The target is a DUF3888 domain-containing protein from Alkalicoccobacillus gibsonii.

Target sequence: MKRFCLSLFILFVLLTIPNQSNANTTQELLDQKDLYDSFISLLDPYASKEIHKRYPNRSYGLYDVEVKSIQRSVDGEYTFKVTVIYKTYEGPHNPPYGIETLTFMVSVGNVELLHYKHEDVT

Starting nanobody, numbered sequentially: QVQLQESGGGLVQAGGSLRLSCAVSGSISSFNELGWYRQAPGKQREFVASIESDDDLFYRDSVKGRFTISRDNAKNTVYLQMNSLKPEDTAVYYCNAKDLGEGKTTYRNDYWGQGTQVTVSS

A model of the two together, with the target as the first chain:
């Protein structure tokens, strides 16, 4: 289940505002860990489908997921080439271990796999 | 001022092949990504294929196995070999070049050709 319930807080202080950087600071904080983790959570159904299709007996933890890059594909459009790295294992973190590098095209209402790379970890 | 010029489009029967070329007025080795997009009438422009500076290749799912992107750095040219063409491949094909801005996750510059028409008859 996906959640989009992030709130922006605008601190309005009429008489005691020493500077206006508080709004920018709040927006930067919202762009850190929770935004990253929310994005990973939204991507997970698409990644798990592709990983399970190829390695049905393997799992991965979301805490280990690395978003390697996000690149807007077309100026002015909500279309992004996104590369994400997953660390896979069998059962309760047992070998064989793997690194799955997936590149998606993320757009409005669509997530499409462009490239899948598997590497064994020795 | 980087200029991109596509050529090699035309009319072809379904099952046929075409090779598109994109001549770049500058060194293509200086770009982070080179690629092909297409747009059919009444549709959004869509990603087809790209090649990154490290020679990693990316394809939309519907063209995998049929289309091949390549480049020739000495000739400053990007190619798209299109085999097993289908009527749904009918579109204007655009060459694209991107460089990544320093310290950014989005491309700083985005250069487009004027397009070449590909028409696949049934």
């Amino acid at each position: 289940m996906k959640r989009f319930c992030l709130s922006l807080f605008i601190l309005f202080v009429l008489l005691t505002i020493p500077n206006q950087s508080n709004a920018n600071t709040t927006q930067e904080l919202l762009d850190q860990k929770d935004l990253y983790d929310s994005f990973i959570s939204l991507l997970d159904p698409y990644a798990s489908k592709e990983i399970h299709k190829r390695y049905p007996n393997r799992s991965y933890g979301l805490y280990d997921v690395e978003v390697k890059s996000i690149q807007r594909s077309v100026d002015g459009e909500y279309t992004f080439k996104v590369t994400v790295i997953y660390k896979t294992y069998e059962g309760p973190h047992n070998p064989p271990y793997g690194i799955e590098t997936l590149t998606f095209m993320v757009s409005v209402g669509n997530v499409e796999l462009l490239h899948y790379k598997h590497e064994d970890v020795t | 001022q980087v200029q991109l010029q596509e050529s090699g489009g035309g009319l072809v029967q379904a099952g046929g092949s075409l090779r598109l070329s994109c001549a770049v007025s500058g060194s293509i080795s200086s770009f982070n990504e080179l690629g092909w997009y297409r747009q059919a009438p009444g549709k959004q422009r869509e990603f087809v294929a790209s090649i990154e500076s490290d020679d990693d290749l990316f394809y939309r799912d519907s063209v995998k196995g049929r289309f091949t992107i390549s480049r020739d750095n000495a000739k400053n040219t990007v190619y798209l070999q299109m085999n097993s063409l289908k009527p749904e491949d009918t579109a204007v094909y655009y060459c694209n070049a991107k460089d990544l801005g320093e310290g950014k996750t989005t491309y700083r510059n985005d250069y487009w050709g004027q397009g070449t028409q590909v028409t696949v008859s049934s």

Every structure and effect on binding described here comes from computation, not experiment.

## Candidate 1

What does S50T + F58Y + Y107F do to the nanobody?

Prediction: It ranks lower than the start, which remains the parent sequence. These conservative swaps sit in CDR2 and CDR3, but neither design is placed reliably on the target, so contacts cannot explain the drop.

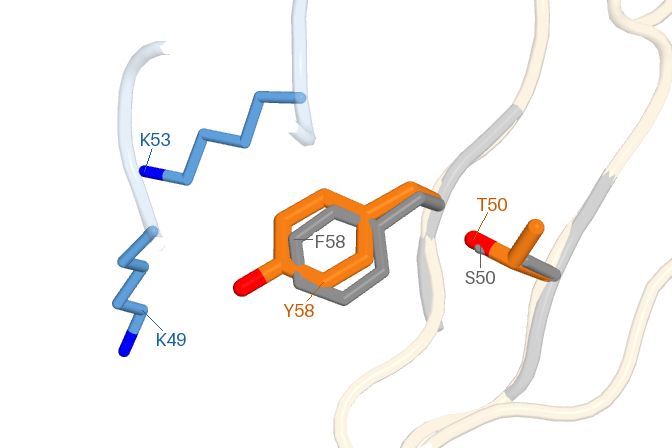
F58Y and S50T near target K49 and K53, old binder overlaid on the new pose, with old side chains gray, new ones orange and target residues blue. The close-ups each come from a single predicted structure, whose polar contacts are dashed; a bond that most other predictions lack is treated as absent in the text.

## Candidate 2

How does F58H + Y107S fare?

Prediction: Binding is less likely, by the model. Two aromatic side chains become smaller and more polar, and the binder's placement stays uncertain.

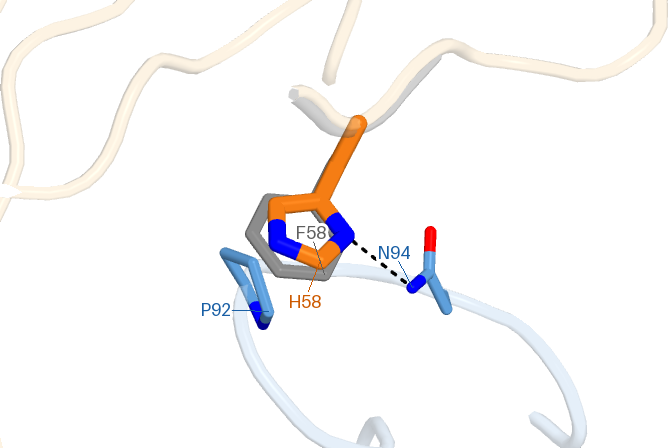
F58H near target P92 and N94, old binder overlaid on the new pose.

## Candidate 3

What about L57V alone?

Prediction: Shortening this CDR2 side chain is predicted to be deleterious. There is again no dependable interface to interpret.

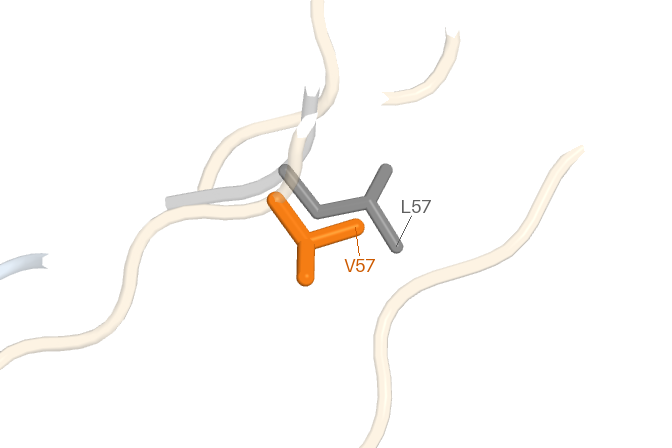
L57V, with no target residue close enough to draw.

## Candidate 4

What follows from Y59D + K104I + R108T?

Prediction: The candidate ranks far higher and becomes the parent sequence. A defined pose emerges, with D59 in CDR2 grazing target L113 and L114. In CDR3, T108 brushes target Q71, while I104 has no consistent partner. Removing two positive charges and adding a negative one may suit a target surface bearing K81 and K117, but no single swap can be credited.

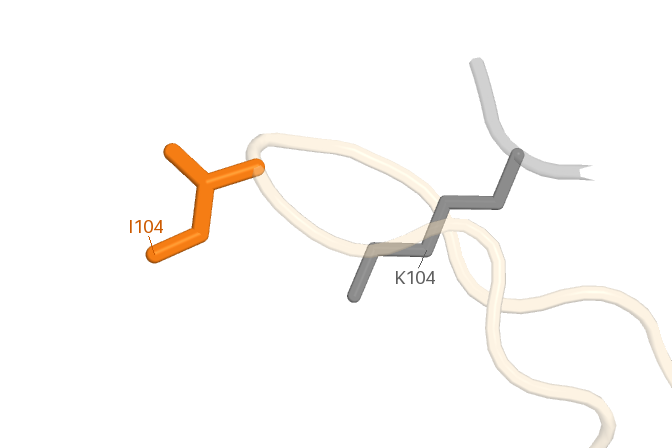
K104I, old binder overlaid on the new pose, with no target residue in drawing range.

## Candidate 5

How does L57V + T105I compare?

Prediction: The modelled interface improves, and both swaps are kept. V57, like the leucine, only skims target L114 and H115. I105 reaches lightly to target I70, where threonine had no stable contact.

Binder T106 gains a backbone hydrogen bond with target I70, while binder E33 hydrogen-bonds to target Q71 and binder T108 settles against it. This suggests CDR3 pairs better with that target strand.

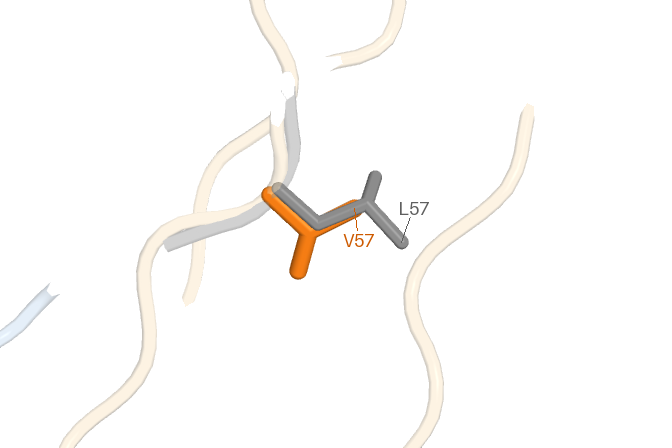
L57V, with no target residue near enough to show.

## Candidate 6

What is the effect of T106V?

Prediction: The design is predicted to bind more tightly, and the swap carries forward. Replacing the hydroxyl with a methyl gives up a side-chain hydrogen bond to the backbone of target I70. Valine keeps the backbone-to-backbone bond and packs against target I70 and Q71. That nonpolar fit appears to outweigh both the lost bond and binder I104's lost packing on target I70.

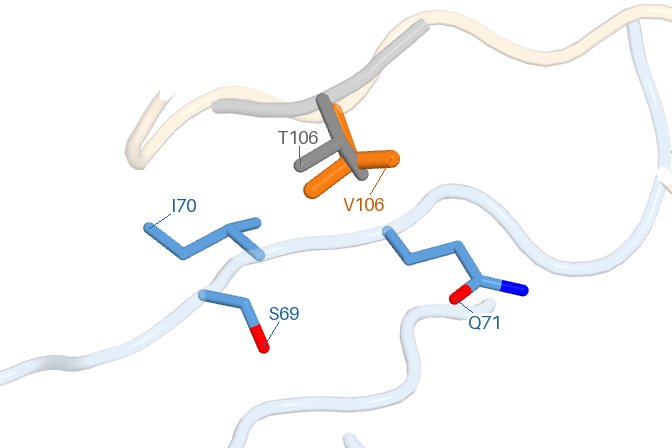
T106V beside target S69, I70 and Q71.

## Candidate 7

Where does D99L + L100N + G101S rank?

Prediction: It ranks higher and becomes the parent sequence. L100 rested against target Q71, whereas N100 hydrogen-bonds to it, a natural pairing of amides. Binder positions 99 and 101 make no lasting contact before or after, and V106 stops packing on target I70. The new bond may help, though so might altered CDR3 shape or charge.

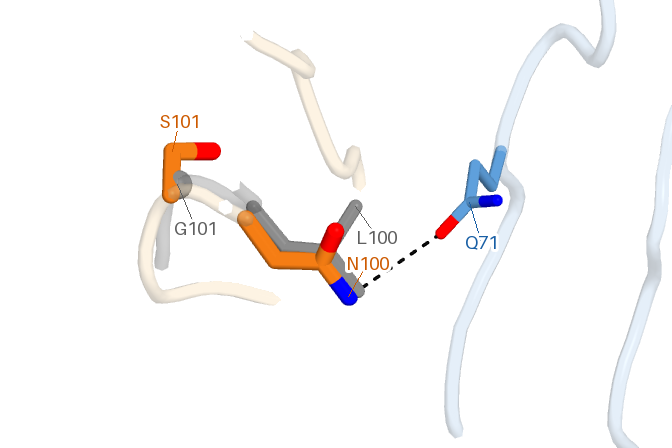
L100N and G101S with target Q71.

## Candidate 8

What happens with D56N + F58Y + I104Y?

Prediction: Much weaker binding is predicted. N56 loosens the aspartate's contact with target H115. Y58 still lies against target T103, L114 and H115, Y104 retains the backbone bond with target I70, and binder R45 gains a salt bridge to target E77. These modest changes do not explain so large a drop.

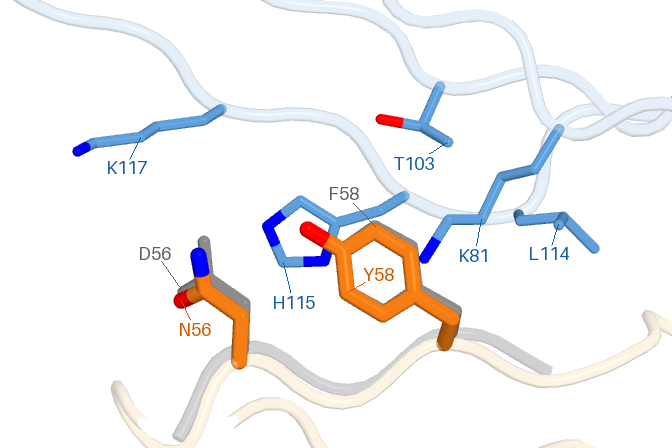
F58Y and D56N with target K81, T103, L114, H115 and K117.

## Candidate 9

How does the model treat E52S + D59K + T108Y?

Prediction: It ranks far lower, with no reliable pose. In the parent sequence, E52 forms a salt bridge with target K81, D59 pairs its backbone with target L114, and T108 packs against target Q71. Losing an acid, reversing a charge and adding a bulky ring could each contribute.

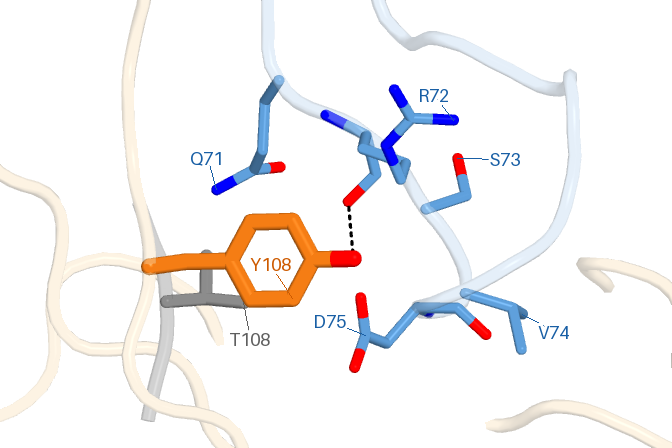
T108Y beside target Q71, R72, S73, V74 and D75.

## Candidate 10

What comes of V57I + I104M + I105K?

Prediction: The modelled interface deteriorates sharply. Binder position 57 stays peripheral, but 104 and 106 lose their backbone bonds with target I70, and K105 loses isoleucine's packing there. Binder E33's bond and T108's packing with target Q71 also go, although binder Y37 gains contact with target S73. A charge beside hydrophobic target I70 may unsettle the strand pairing, but that swap is not isolated.

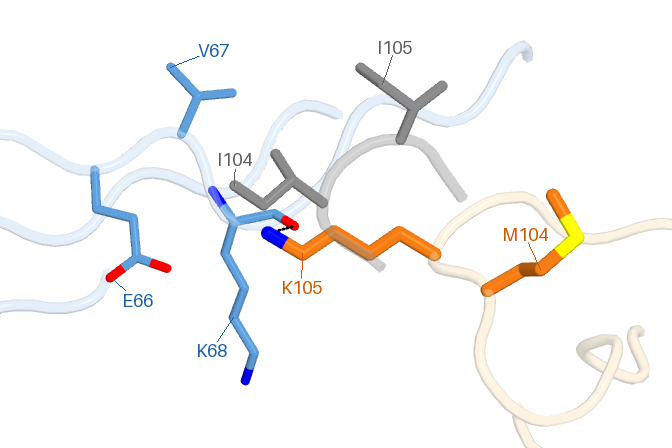
I105K and I104M near target E66, V67 and K68, old binder overlaid on the new pose.

## Candidate 11

What does E33D + F58I + D59E change?

Prediction: By the model, it is much less likely to bind, and its placement becomes uncertain. E33 in CDR1 bridges target Q71 and K81, which the shorter aspartate may fail to reach. Losing the F58 ring or lengthening D59, both beside target L114, could also matter.

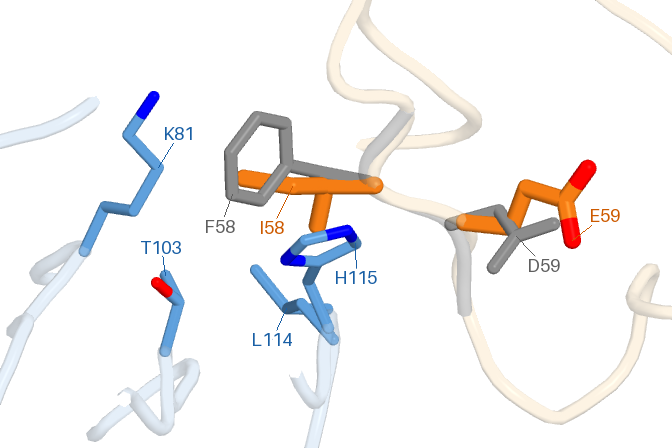
F58I and D59E overlaid on the earlier pose, with target K81, T103, L114 and H115.

## Candidate 12

How does D59I + I104W perform?

Prediction: The pair is predicted to be strongly deleterious. W104 keeps the backbone bond with target I70 and adds packing on target Y36, V67 and I70. I59, however, loses the backbone bond with target L114, merely brushing it and E112. The extra aromatic surface apparently fails to compensate, or is itself a poor fit.

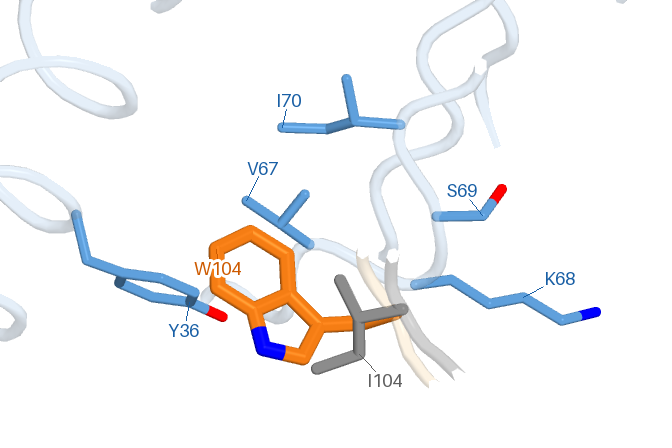
I104W among target Y36, V67, K68, S69 and I70.

## Candidate 13

What does F58T do by itself?

Prediction: It ranks far lower, and the model no longer settles on a pose. Phenylalanine spans target T103, L114 and H115, a patch that small, polar threonine probably cannot cover. Here the loss traces to one position.

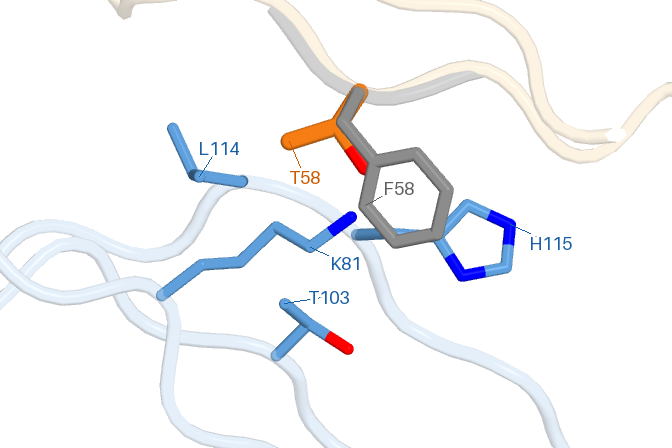
F58T overlaid on the earlier pose, with target K81, T103, L114 and H115.

## Candidate 14

And K98Q, in CDR3?

Prediction: This design is predicted to bind more weakly. Lysine hydrogen-bonds to the backbone of target S73, whereas glutamine turns to target Q71. Binder E33 loses its own bond there, and binder W112 no longer packs on target V74. The new amide may compete for a partner already engaged.

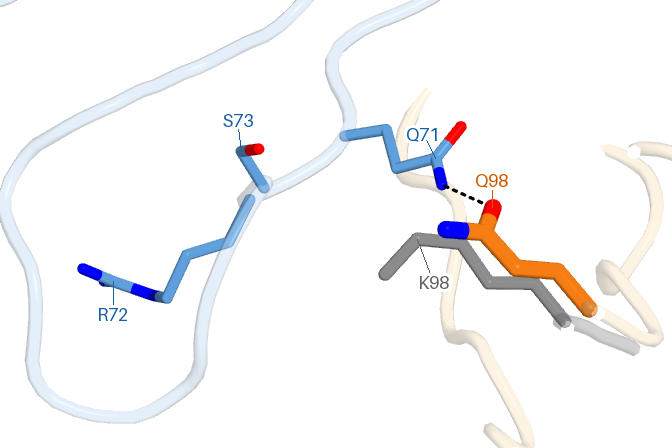
K98Q beside target Q71, R72 and S73.

## Candidate 15

What results from E33Q + F58V + D110A?

Prediction: Binding becomes far less likely in the model, with no trustworthy pose. Neutral Q33 cannot reproduce the salt bridge to target K81, and V58 offers less surface than the ring. D110 only grazed target S73, so the other two swaps seem likelier causes.

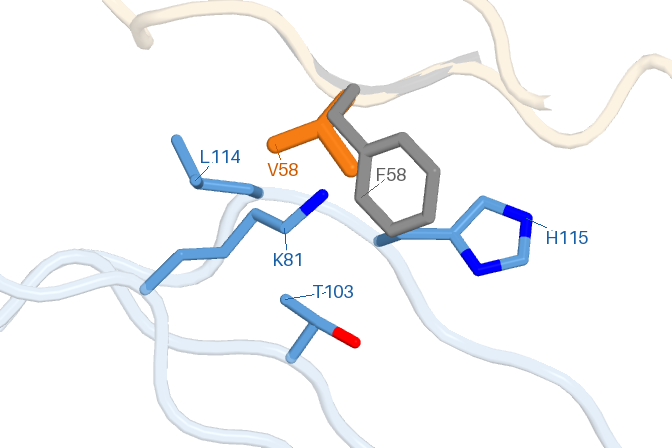
F58V overlaid on the earlier pose, with target K81, T103, L114 and H115.

## Candidate 16

Where does E52Y + V57Q + V106L land?

Prediction: It ranks much lower and cannot be placed with confidence. Y52 lacks the charge that paired with target K81, Q57 adds polarity near target L114, and L106 may fit the pairing with target I70 less well than strand-favoring valine. Their effects cannot be separated.

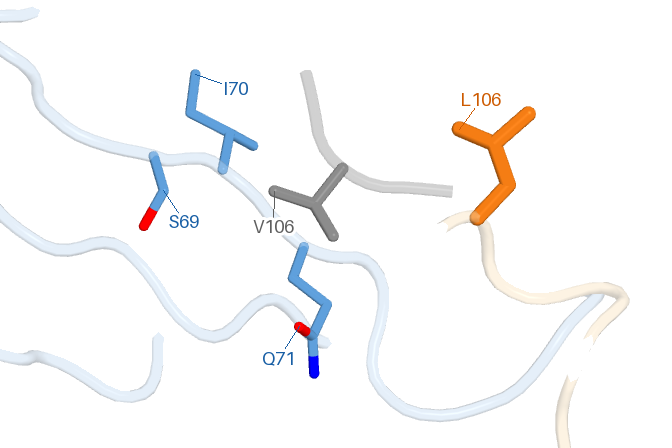
V106L overlaid on the earlier pose, with target S69, I70 and Q71.

## Candidate 17

What is expected of F58L + D59P?

Prediction: The modelled interface deteriorates severely, leaving no clear pose. Proline lacks a backbone amide hydrogen and could disrupt D59's pairing with target L114. Leucine, though hydrophobic, may not replace the flat F58 ring.

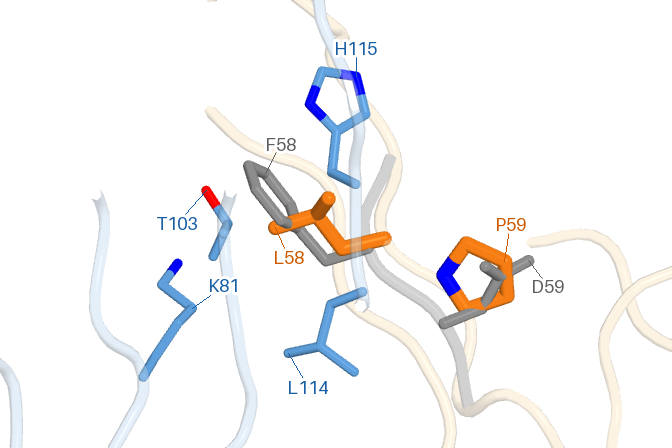
F58L and D59P overlaid on the earlier pose, with target K81, T103, L114 and H115.

## Candidate 18

How does N100T + I104T + V106Q compare?

Prediction: The combination is predicted to be roughly neutral, so the parent sequence stays. T100 loses the hydrogen bond to target Q71, while Q106 makes one and adds packing on target S69. T104 gains contact with target V67, and both backbone bonds with target I70 survive. Gains and losses plausibly cancel.

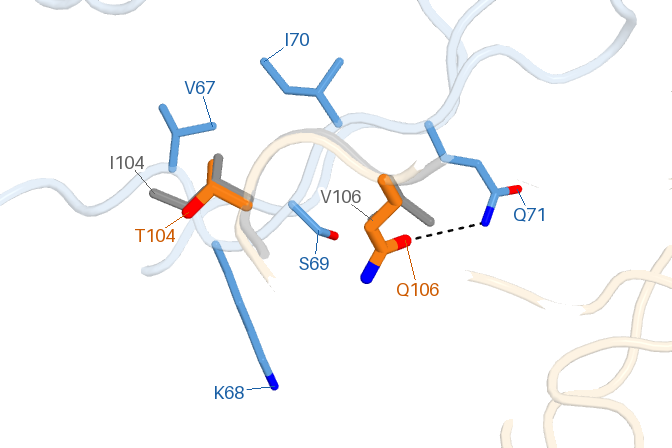
V106Q and I104T along target V67, K68, S69, I70 and Q71.

## What this target wants

The best design is candidate 7, which ranks far higher than the start and carries L57V + Y59D + D99L + L100N + G101S + K104I + T105I + T106V + R108T.

Final sequence: QVQLQESGGGLVQAGGSLRLSCAVSGSISSFNELGWYRQAPGKQREFVASIESDDDVFDRDSVKGRFTISRDNAKNTVYLQMNSLKPEDTAVYYCNAKLNSEGIIVYTNDYWGQGTQVTVSS

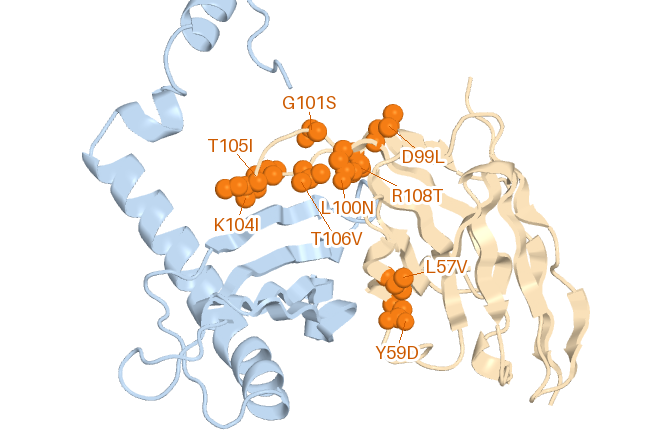
The final complex, target pale blue and binder pale orange, with side chains that differ from the start as orange spheres.

The predictions favor backbone pairing with two target strands. At target I70, binder positions 104 and 106 supply the bonds, with isoleucine packing at 105. Valine is preferred to threonine at 106, although T104 and Q106 are tolerated in one combination. At target L114, binder D59 supplies the bond and phenylalanine at 58 covers the neighboring patch. Framework residues add support: F47 against target L114, R60 with target E112, and Y37 and W112 against target V74.

Around these, the model favors glutamates at binder 33 and 52 facing target K81, asparagine at 100 and threonine at 108 beside target Q71, and lysine at 98 reaching target S73.

Single swaps argue most directly against F58T and K98Q. With less certainty, combined swaps suggest avoiding the loss of either glutamate, replacement of D59, larger side chains at 104 and a positive charge at 105.